Side-chain changes in a minibinder against 6-carboxy-5,6,7,8-tetrahydropterin synthase

The target was 6-carboxy-5,6,7,8-tetrahydropterin synthase from Spirochaetota.

Target sequence: MHSLMVKKDFIASHYLIGGDWGNESRPHAHRYVLELVLGGRTLNRHNYLVDIVEVEEVLTSLALRFKDKLLNELPEFEGQNPSIELFSRILCSAISERIAEVRISSLSVTLWENDSAWARYDISRE

Starting binder sequence: GVMEEVIKVIKEMFSDFIVEVKQEKKYAFIYIRKEDSEDFIYIFLAKNGDELPYQPFHNKKPPVYLDNVEDFFKTLKKYKKKLEQ

This is the structural model for those sequences.
Amino acid sequence: MHSLMVKKDFIASHYLIGGDWGNESRPHAHRYVLELVLGGRTLNRHNYLVDIVEVEEVLTSLALRFKDKLLNELPEFEGQNPSIELFSRILCSAISERIAEVRISSLSVTLWENDSAWARYDISRE
Amino acid sequence: GVMEEVIKVIKEMFSDFIVEVKQEKKYAFIYIRKEDSEDFIYIFLAKNGDELPYQPFHNKKPPVYLDNVEDFFKTLKKYKKKLEQ
């Protein structure tokens, strides 16, 4: 099994709803670090799993979508708390839709909201 | 309003820094950095007319949650010193 990791960071803001969250109920910023791991069983004739430039372009596009936004106002999060559990799933799903390389049999997104806390979502393509 | 007054004070405090302000209808964000440095301060301001900035952010420190303008500017002064290093 071959693995490739690419990461991207961006700053976005959110607040929590539906409870007494104290300071988390006020808009606040996080520096999110997105770590994408792509897995596959074989390499192409040039010994690549995937075109890393294409992967970096997908991550850049997603970072631009979410950077400098109040996440709660984005349709991906409408009516929901923008937790890193939900955000990692949204990111992993969007990446999976954009990376068509058939050699990729698994995707894993780890999303950090600070230096100590992360959430992870995995997709298997079989 | 209060948001514009806070932005003005921040620009004065960081007059020898690169200060980028992007103002939207409901909020503003501010990036503060020195030329040729990867370190920065990020500030998110929500528009409400009577509330203070929720947190200043330094890219190498954990987030803080502040309740008043005095503590906000004290924290910014501390972060300013960090950028000057």

All structures and binding effects described here were predicted by computation, not measured.

(1) Changing binder alanine 46 to leucine and proline 62 to glutamate gave a predicted gain. Neither original residue had steady target contact, whereas Leu46 brushed target Pro27 and Glu62 brushed target Asn114. Binder Phe44 also reached target Leu70. The broader interface may have helped, and this mutant became the current lead.

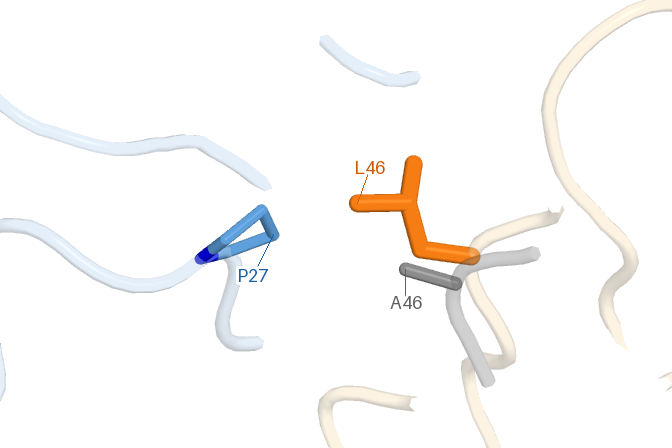
Alanine 46 to leucine near target Pro27, with the old side chain gray, the new one orange and target residues blue. Here and below, any dashes link polar atoms that lie close in one sampled model; the discussion ignores those that don't recur across predictions.

(2) Tyrosine 31 to isoleucine, with proline 63 to lysine, ranked far worse. No reliable complex was modelled. Tyr31 had lain against target Asp68 and donated a hydrogen bond that isoleucine cannot make, while Pro63 had grazed target Ala29. Either change could have been responsible.

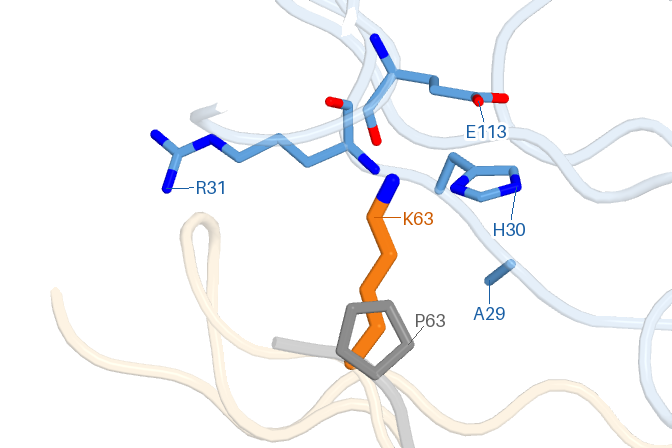
Proline 63 to lysine, overlaid on the earlier pose, near target Ala29, His30 and Arg31.

(3) Lysine 26 to glutamate and aspartate 67 to asparagine left the ranking essentially unchanged. Their respective salt bridges to target Glu73 and Arg26 disappeared, while binder Tyr27 gained a hydrogen bond to Glu73. These loop charges appeared dispensable, but the changes were not kept.

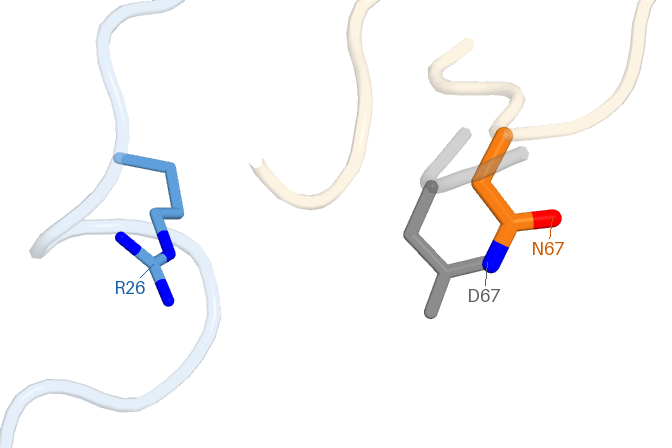
Aspartate 67 to asparagine near target Arg26.

(4) The mutant combining tyrosine 31 to methionine with phenylalanine 44 to tryptophan underperformed badly in silico. Its placement was uncertain. Methionine lacks the hydroxyl that had bonded to target Asp68, and tryptophan may have been too bulky where Phe44 met target Ser13, Pro27 and Leu70.

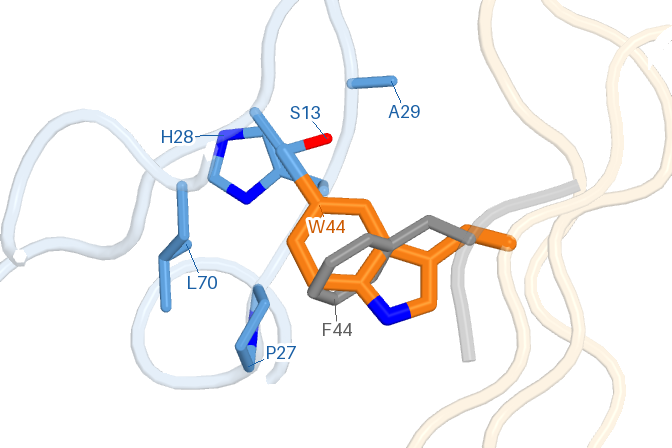
Phenylalanine 44 to tryptophan among target Ser13, Pro27, His28, Ala29 and Leu70.

(5) With phenylalanine 40 to tyrosine and tyrosine 42 to lysine, the binder was predicted to bind better. Tyr40 touched target Ile11 more lightly than Phe40 had. Lys42 kept contact with Ile11, lost target Ala29 and formed a salt bridge to target Asp68, despite the like charge of target Lys67 nearby. Binder Tyr31 released Asp68, while binder Phe29 settled against target Ile11, Ala12 and Ser13. The salt bridge and this new packing plausibly contributed, and the mutant became the current lead.

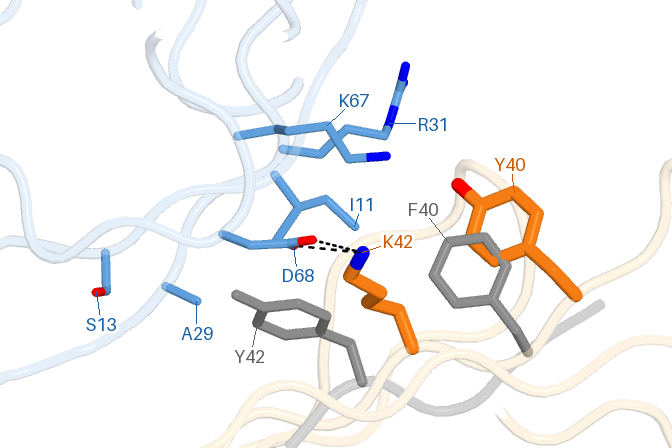
Tyrosine 42 to lysine and phenylalanine 40 to tyrosine near target Ile11, Arg31, Lys67 and Asp68.

(6) Lysine 42 to tyrosine, together with proline 53 to glutamate, produced a large predicted loss. Tyr42 replaced the salt bridge to target Asp68 with a hydrogen bond, and Glu53 paired with target Arg26. Binder Phe29, however, left target Ile11 and Ala12, which may have outweighed the new pairing.

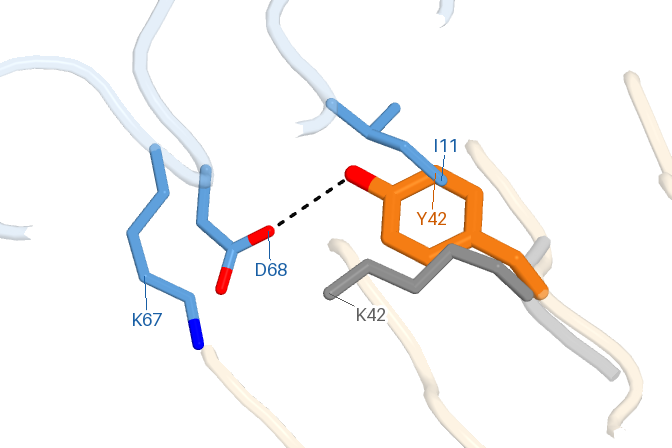
Lysine 42 to tyrosine near target Ile11, Lys67 and Asp68.

(7) Phenylalanine 29 to methionine and proline 53 to threonine were together expected to hurt greatly. Thr53 bonded to the backbone of target Pro27, but Met29 retained only target Asp68, losing Ile11, Ala12, Ser13 and Ala29. A flexible chain probably covered this patch less well than a flat ring.

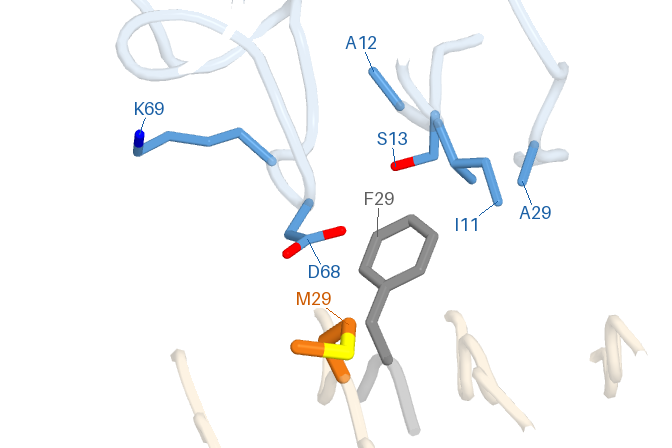
Phenylalanine 29 to methionine near target Ile11, Ala12, Ser13 and Asp68.

(8) Pairing lysine 42 to tyrosine with asparagine 48 to isoleucine ranked much worse. Position 48 had no steady contact before or after. The binder shifted, Tyr42 exchanged target Asp68 for Ala29, and binder Phe29 again lost target Ile11 and Ala12.

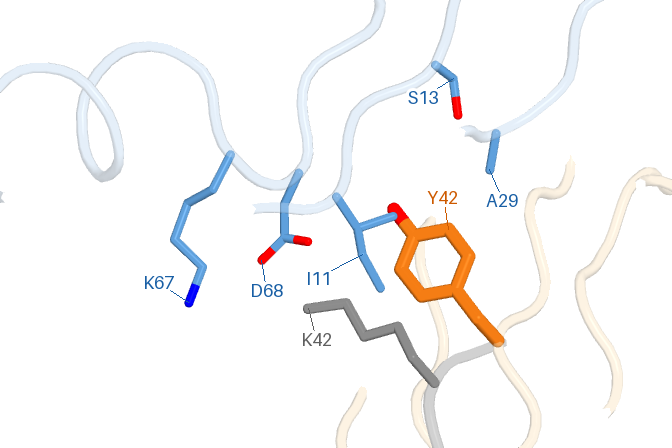
Lysine 42 to tyrosine near target Ile11, Ser13, Ala29 and Asp68.

(9) Aspartate 39 to asparagine, plus lysine 42 to tyrosine, was predicted to bind far worse. Loop position 39 stayed out of the interface. Tyr42 hydrogen-bonded to target Asp68, but the salt bridge was gone and binder Phe29 withdrew from target Ile11, Ala12 and Ser13.

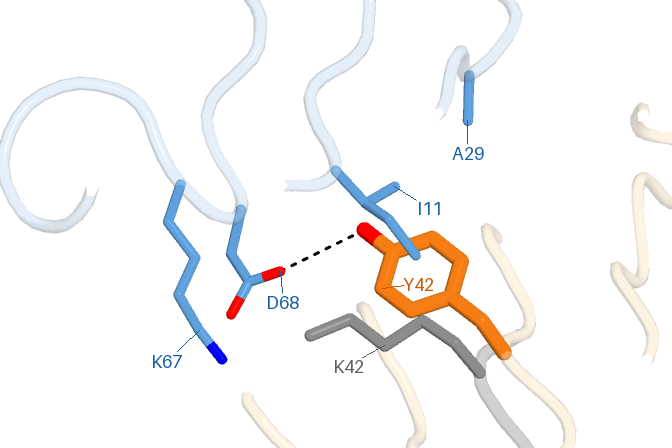
Lysine 42 to tyrosine near target Ile11, Ala29, Lys67 and Asp68.

(10) A large predicted loss followed the changes of phenylalanine 44 to leucine and leucine 52 to methionine. No dependable binding arrangement emerged. Leu52 had only skimmed target Arg26, whereas Phe44 had covered target Ser13, Pro27, His28 and Ala29, making removal of its ring the likelier cause.

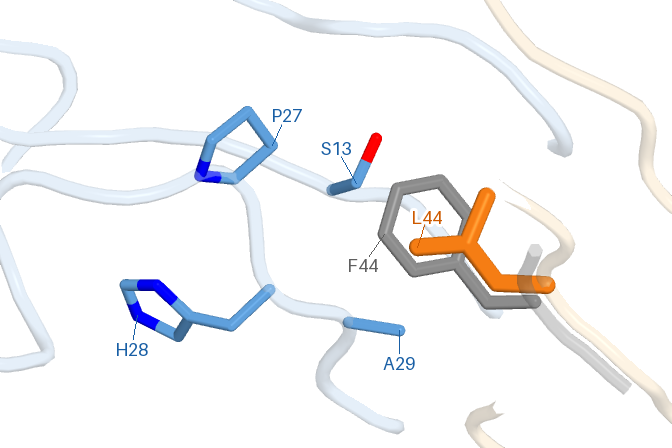
Phenylalanine 44 to leucine among target Ser13, Pro27, His28 and Ala29.

(11) Lysine 22 to valine with lysine 42 to tyrosine strongly underperformed in silico. Val22 preserved contact with target Asp68, but Tyr42 lay against target Ile11 and Ala29 without bonding to Asp68. Binder Tyr31 regained Asp68, while binder Phe29 lost Ile11, Ala12 and Ala29.

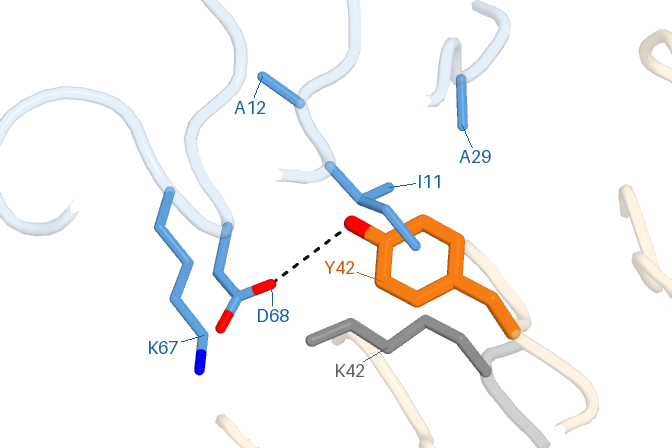
Lysine 42 to tyrosine near target Ile11, Ala12, Ala29 and Asp68.

(12) Combining lysine 22 to valine, isoleucine 41 to valine and lysine 42 to tyrosine ranked far worse. Position 41 made no steady contact in either form. The binder shifted, Val22 only grazed target Asp68, and Tyr42 gave up that residue. Every return to Tyr42 so far had coincided with binder Phe29 leaving target Ile11 and Ala12, suggesting that this packing mattered.

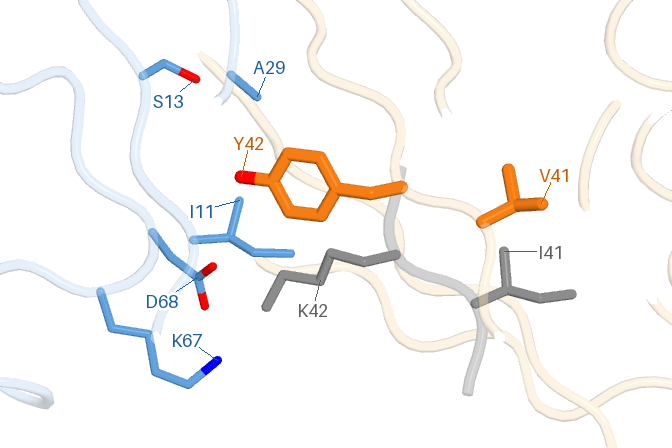
Lysine 42 to tyrosine and isoleucine 41 to valine, with target Ile11, Ala29 and Asp68.

(13) Lysine 22 to valine and proline 53 to glutamate were together expected to help. Val22 still rested against target Asp68. Where Pro53 had brushed target Pro27, Glu53 formed a salt bridge to target Arg26, and binder Lys42 no longer lay close to target Lys67. Better charge matching may explain the result. Both changes had earlier fared badly alongside Tyr42, but now entered the current lead.

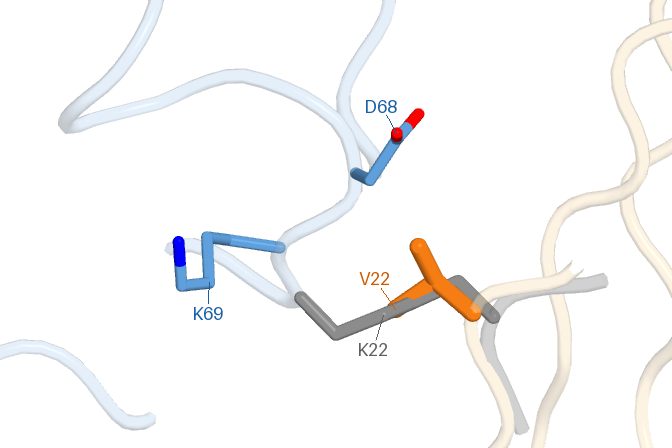
Lysine 22 to valine near target Asp68 and Lys69.

(14) Changing tyrosine 27 to tryptophan, phenylalanine 29 to tryptophan and phenylalanine 44 to isoleucine gave a severe predicted loss. The binder could not be placed reliably. Tyr27 had contacted target Leu70 and bonded to its backbone, while the phenylalanines had flanked target Ser13. Larger rings and a smaller branched chain may have spoiled this fit, although their effects could not be separated.

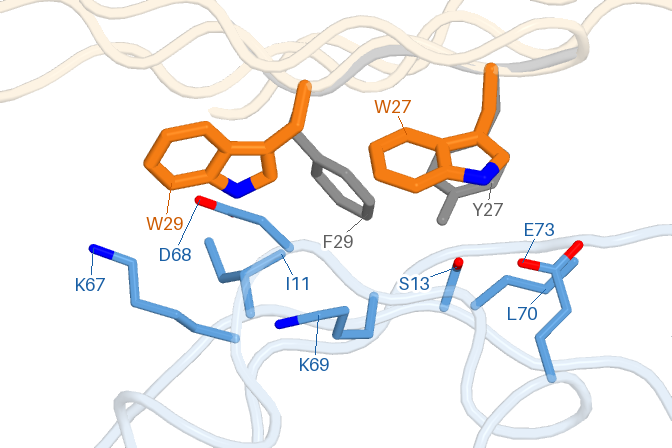
Phenylalanine 29 to tryptophan and tyrosine 27 to tryptophan, overlaid on the earlier pose, near target Ile11, Asp68, Leu70 and Glu73.

(15) The mutant carrying arginine 33 to tyrosine, lysine 42 to tyrosine and proline 56 to valine outperformed the current lead in silico. Tyr42 lay against target Ile11 and Asp68, with a hydrogen bond to Asp68 replacing the salt bridge. This time binder Phe29 kept target Ile11 and Ala12 and added Lys69, while binder Tyr27 bonded to target Glu73. Positions 33 and 56 had no steady contacts before or after, so the contacts did not reveal why Tyr42 was now accommodated. All three changes were carried forward.

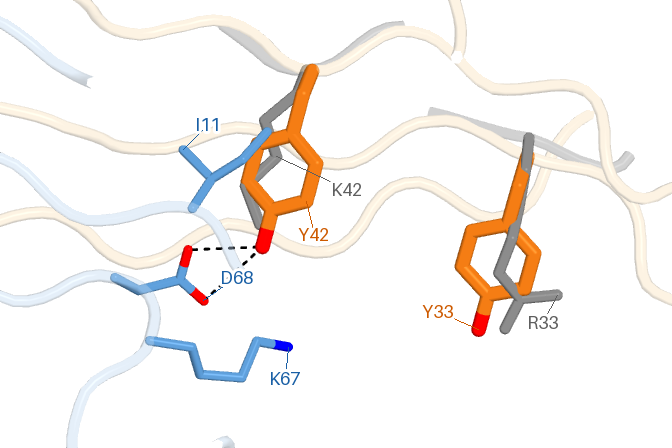
Lysine 42 to tyrosine and arginine 33 to tyrosine, with target Ile11, Lys67 and Asp68.

(16) Phenylalanine 29 to histidine with tyrosine 42 to phenylalanine ranked worse. His29 kept target Ile11 and Ala12 and hydrogen-bonded to target Ser13 and Asp68, but lost Lys69. Phe42, lacking a hydroxyl, exchanged Asp68 for target Ala29. The new polar contacts apparently did not compensate.

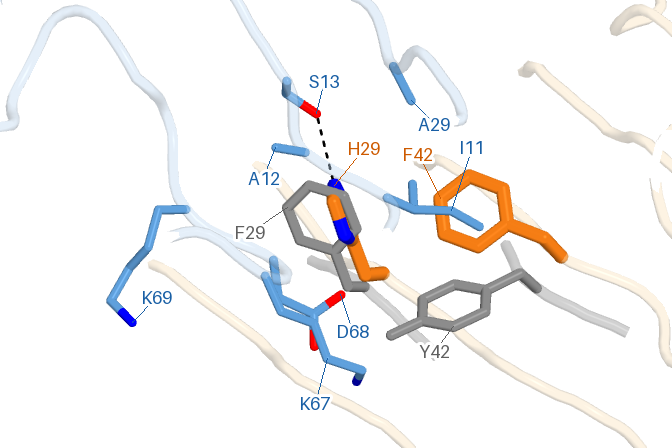
Phenylalanine 29 to histidine and tyrosine 42 to phenylalanine near target Ile11, Ser13, Ala29 and Asp68.

(17) After glutamate 53 to isoleucine and phenylalanine 57 to tyrosine, the binder was predicted to bind much worse. The modelled complex was unreliable. Isoleucine could not maintain the salt bridge to target Arg26, and an added hydroxyl may not have fitted where Phe57 met target Ile11, Ala29, His30 and Arg31.

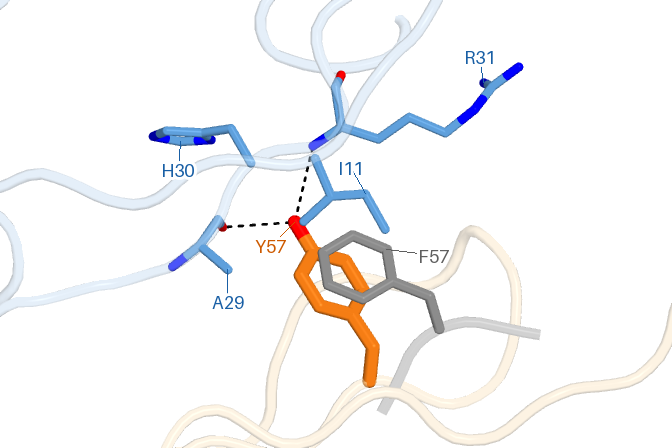
Phenylalanine 57 to tyrosine among target Ile11, Ala29, His30 and Arg31.

(18) Phenylalanine 29 to glutamate and phenylalanine 57 to histidine brought a large predicted loss. The binder adopted a different pose, with Glu29 just touching target His28 and Ala29, and His57 moved to target Ser13 and Pro27. Both had left target Ile11, probably because polar groups suited it poorly, and Glu29 may also have been repelled by target Asp68.

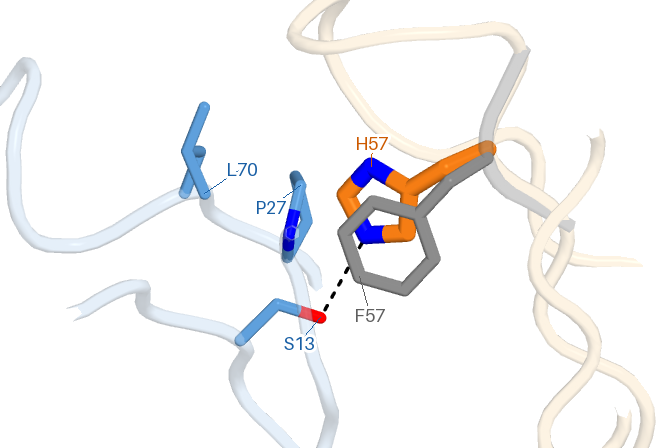
Phenylalanine 57 to histidine near target Ser13, Pro27 and Leu70, with the old binder overlaid on the new pose.

Mutant 15 was the best design overall, ranking far better than the start with a confidently predicted interface. It carried Val22, Tyr33, Tyr40, Leu46, Glu53, Val56 and Glu62, with position 42 restored to tyrosine.

Final binder sequence: GVMEEVIKVIKEMFSDFIVEVVQEKKYAFIYIYKEDSEDYIYIFLLKNGDELEYQVFHNKKEPVYLDNVEDFFKTLKKYKKKLEQ

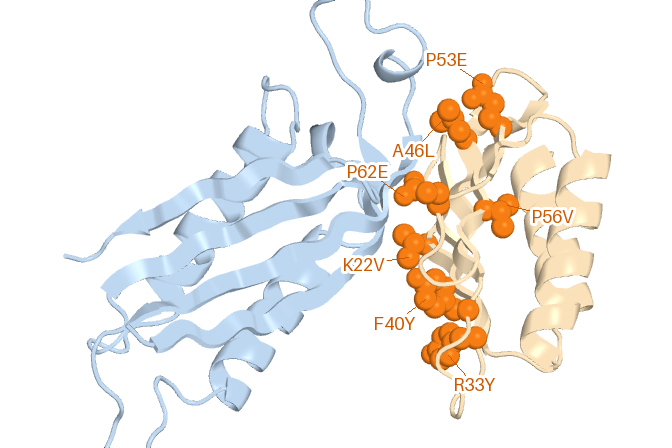
The final complex, with the target pale blue, the binder pale orange and side chains that differ from the start as orange spheres.

The predictions favored a binder sheet presenting phenylalanine at position 29 (against target Ile11 to Ser13, Asp68 and Lys69), at 44 (target Ser13 and Pro27 to Ala29) and at 57 (target Ile11 and Ala29 to Arg31). Every mutant replacing one of these rings ranked lower, although each also carried other changes. Position 42 favored a side chain that could both lie against target Ile11 and bond to Asp68: lysine, or tyrosine when Phe29 stayed seated.

Around this core, the favored design set Glu53 against target Arg26, Tyr27 against target Leu70 and Glu73, and Val22 and Leu46 against target Asp68 and Pro27, respectively. Gln55, Lys60 and Glu62 added hydrogen bonds at target Ala29, Arg31 and Asp115. The predictions argued against resizing the central phenylalanines or making them polar, and against accepting new polar contacts at the cost of Phe29 packing against target Ile11 and Ala12.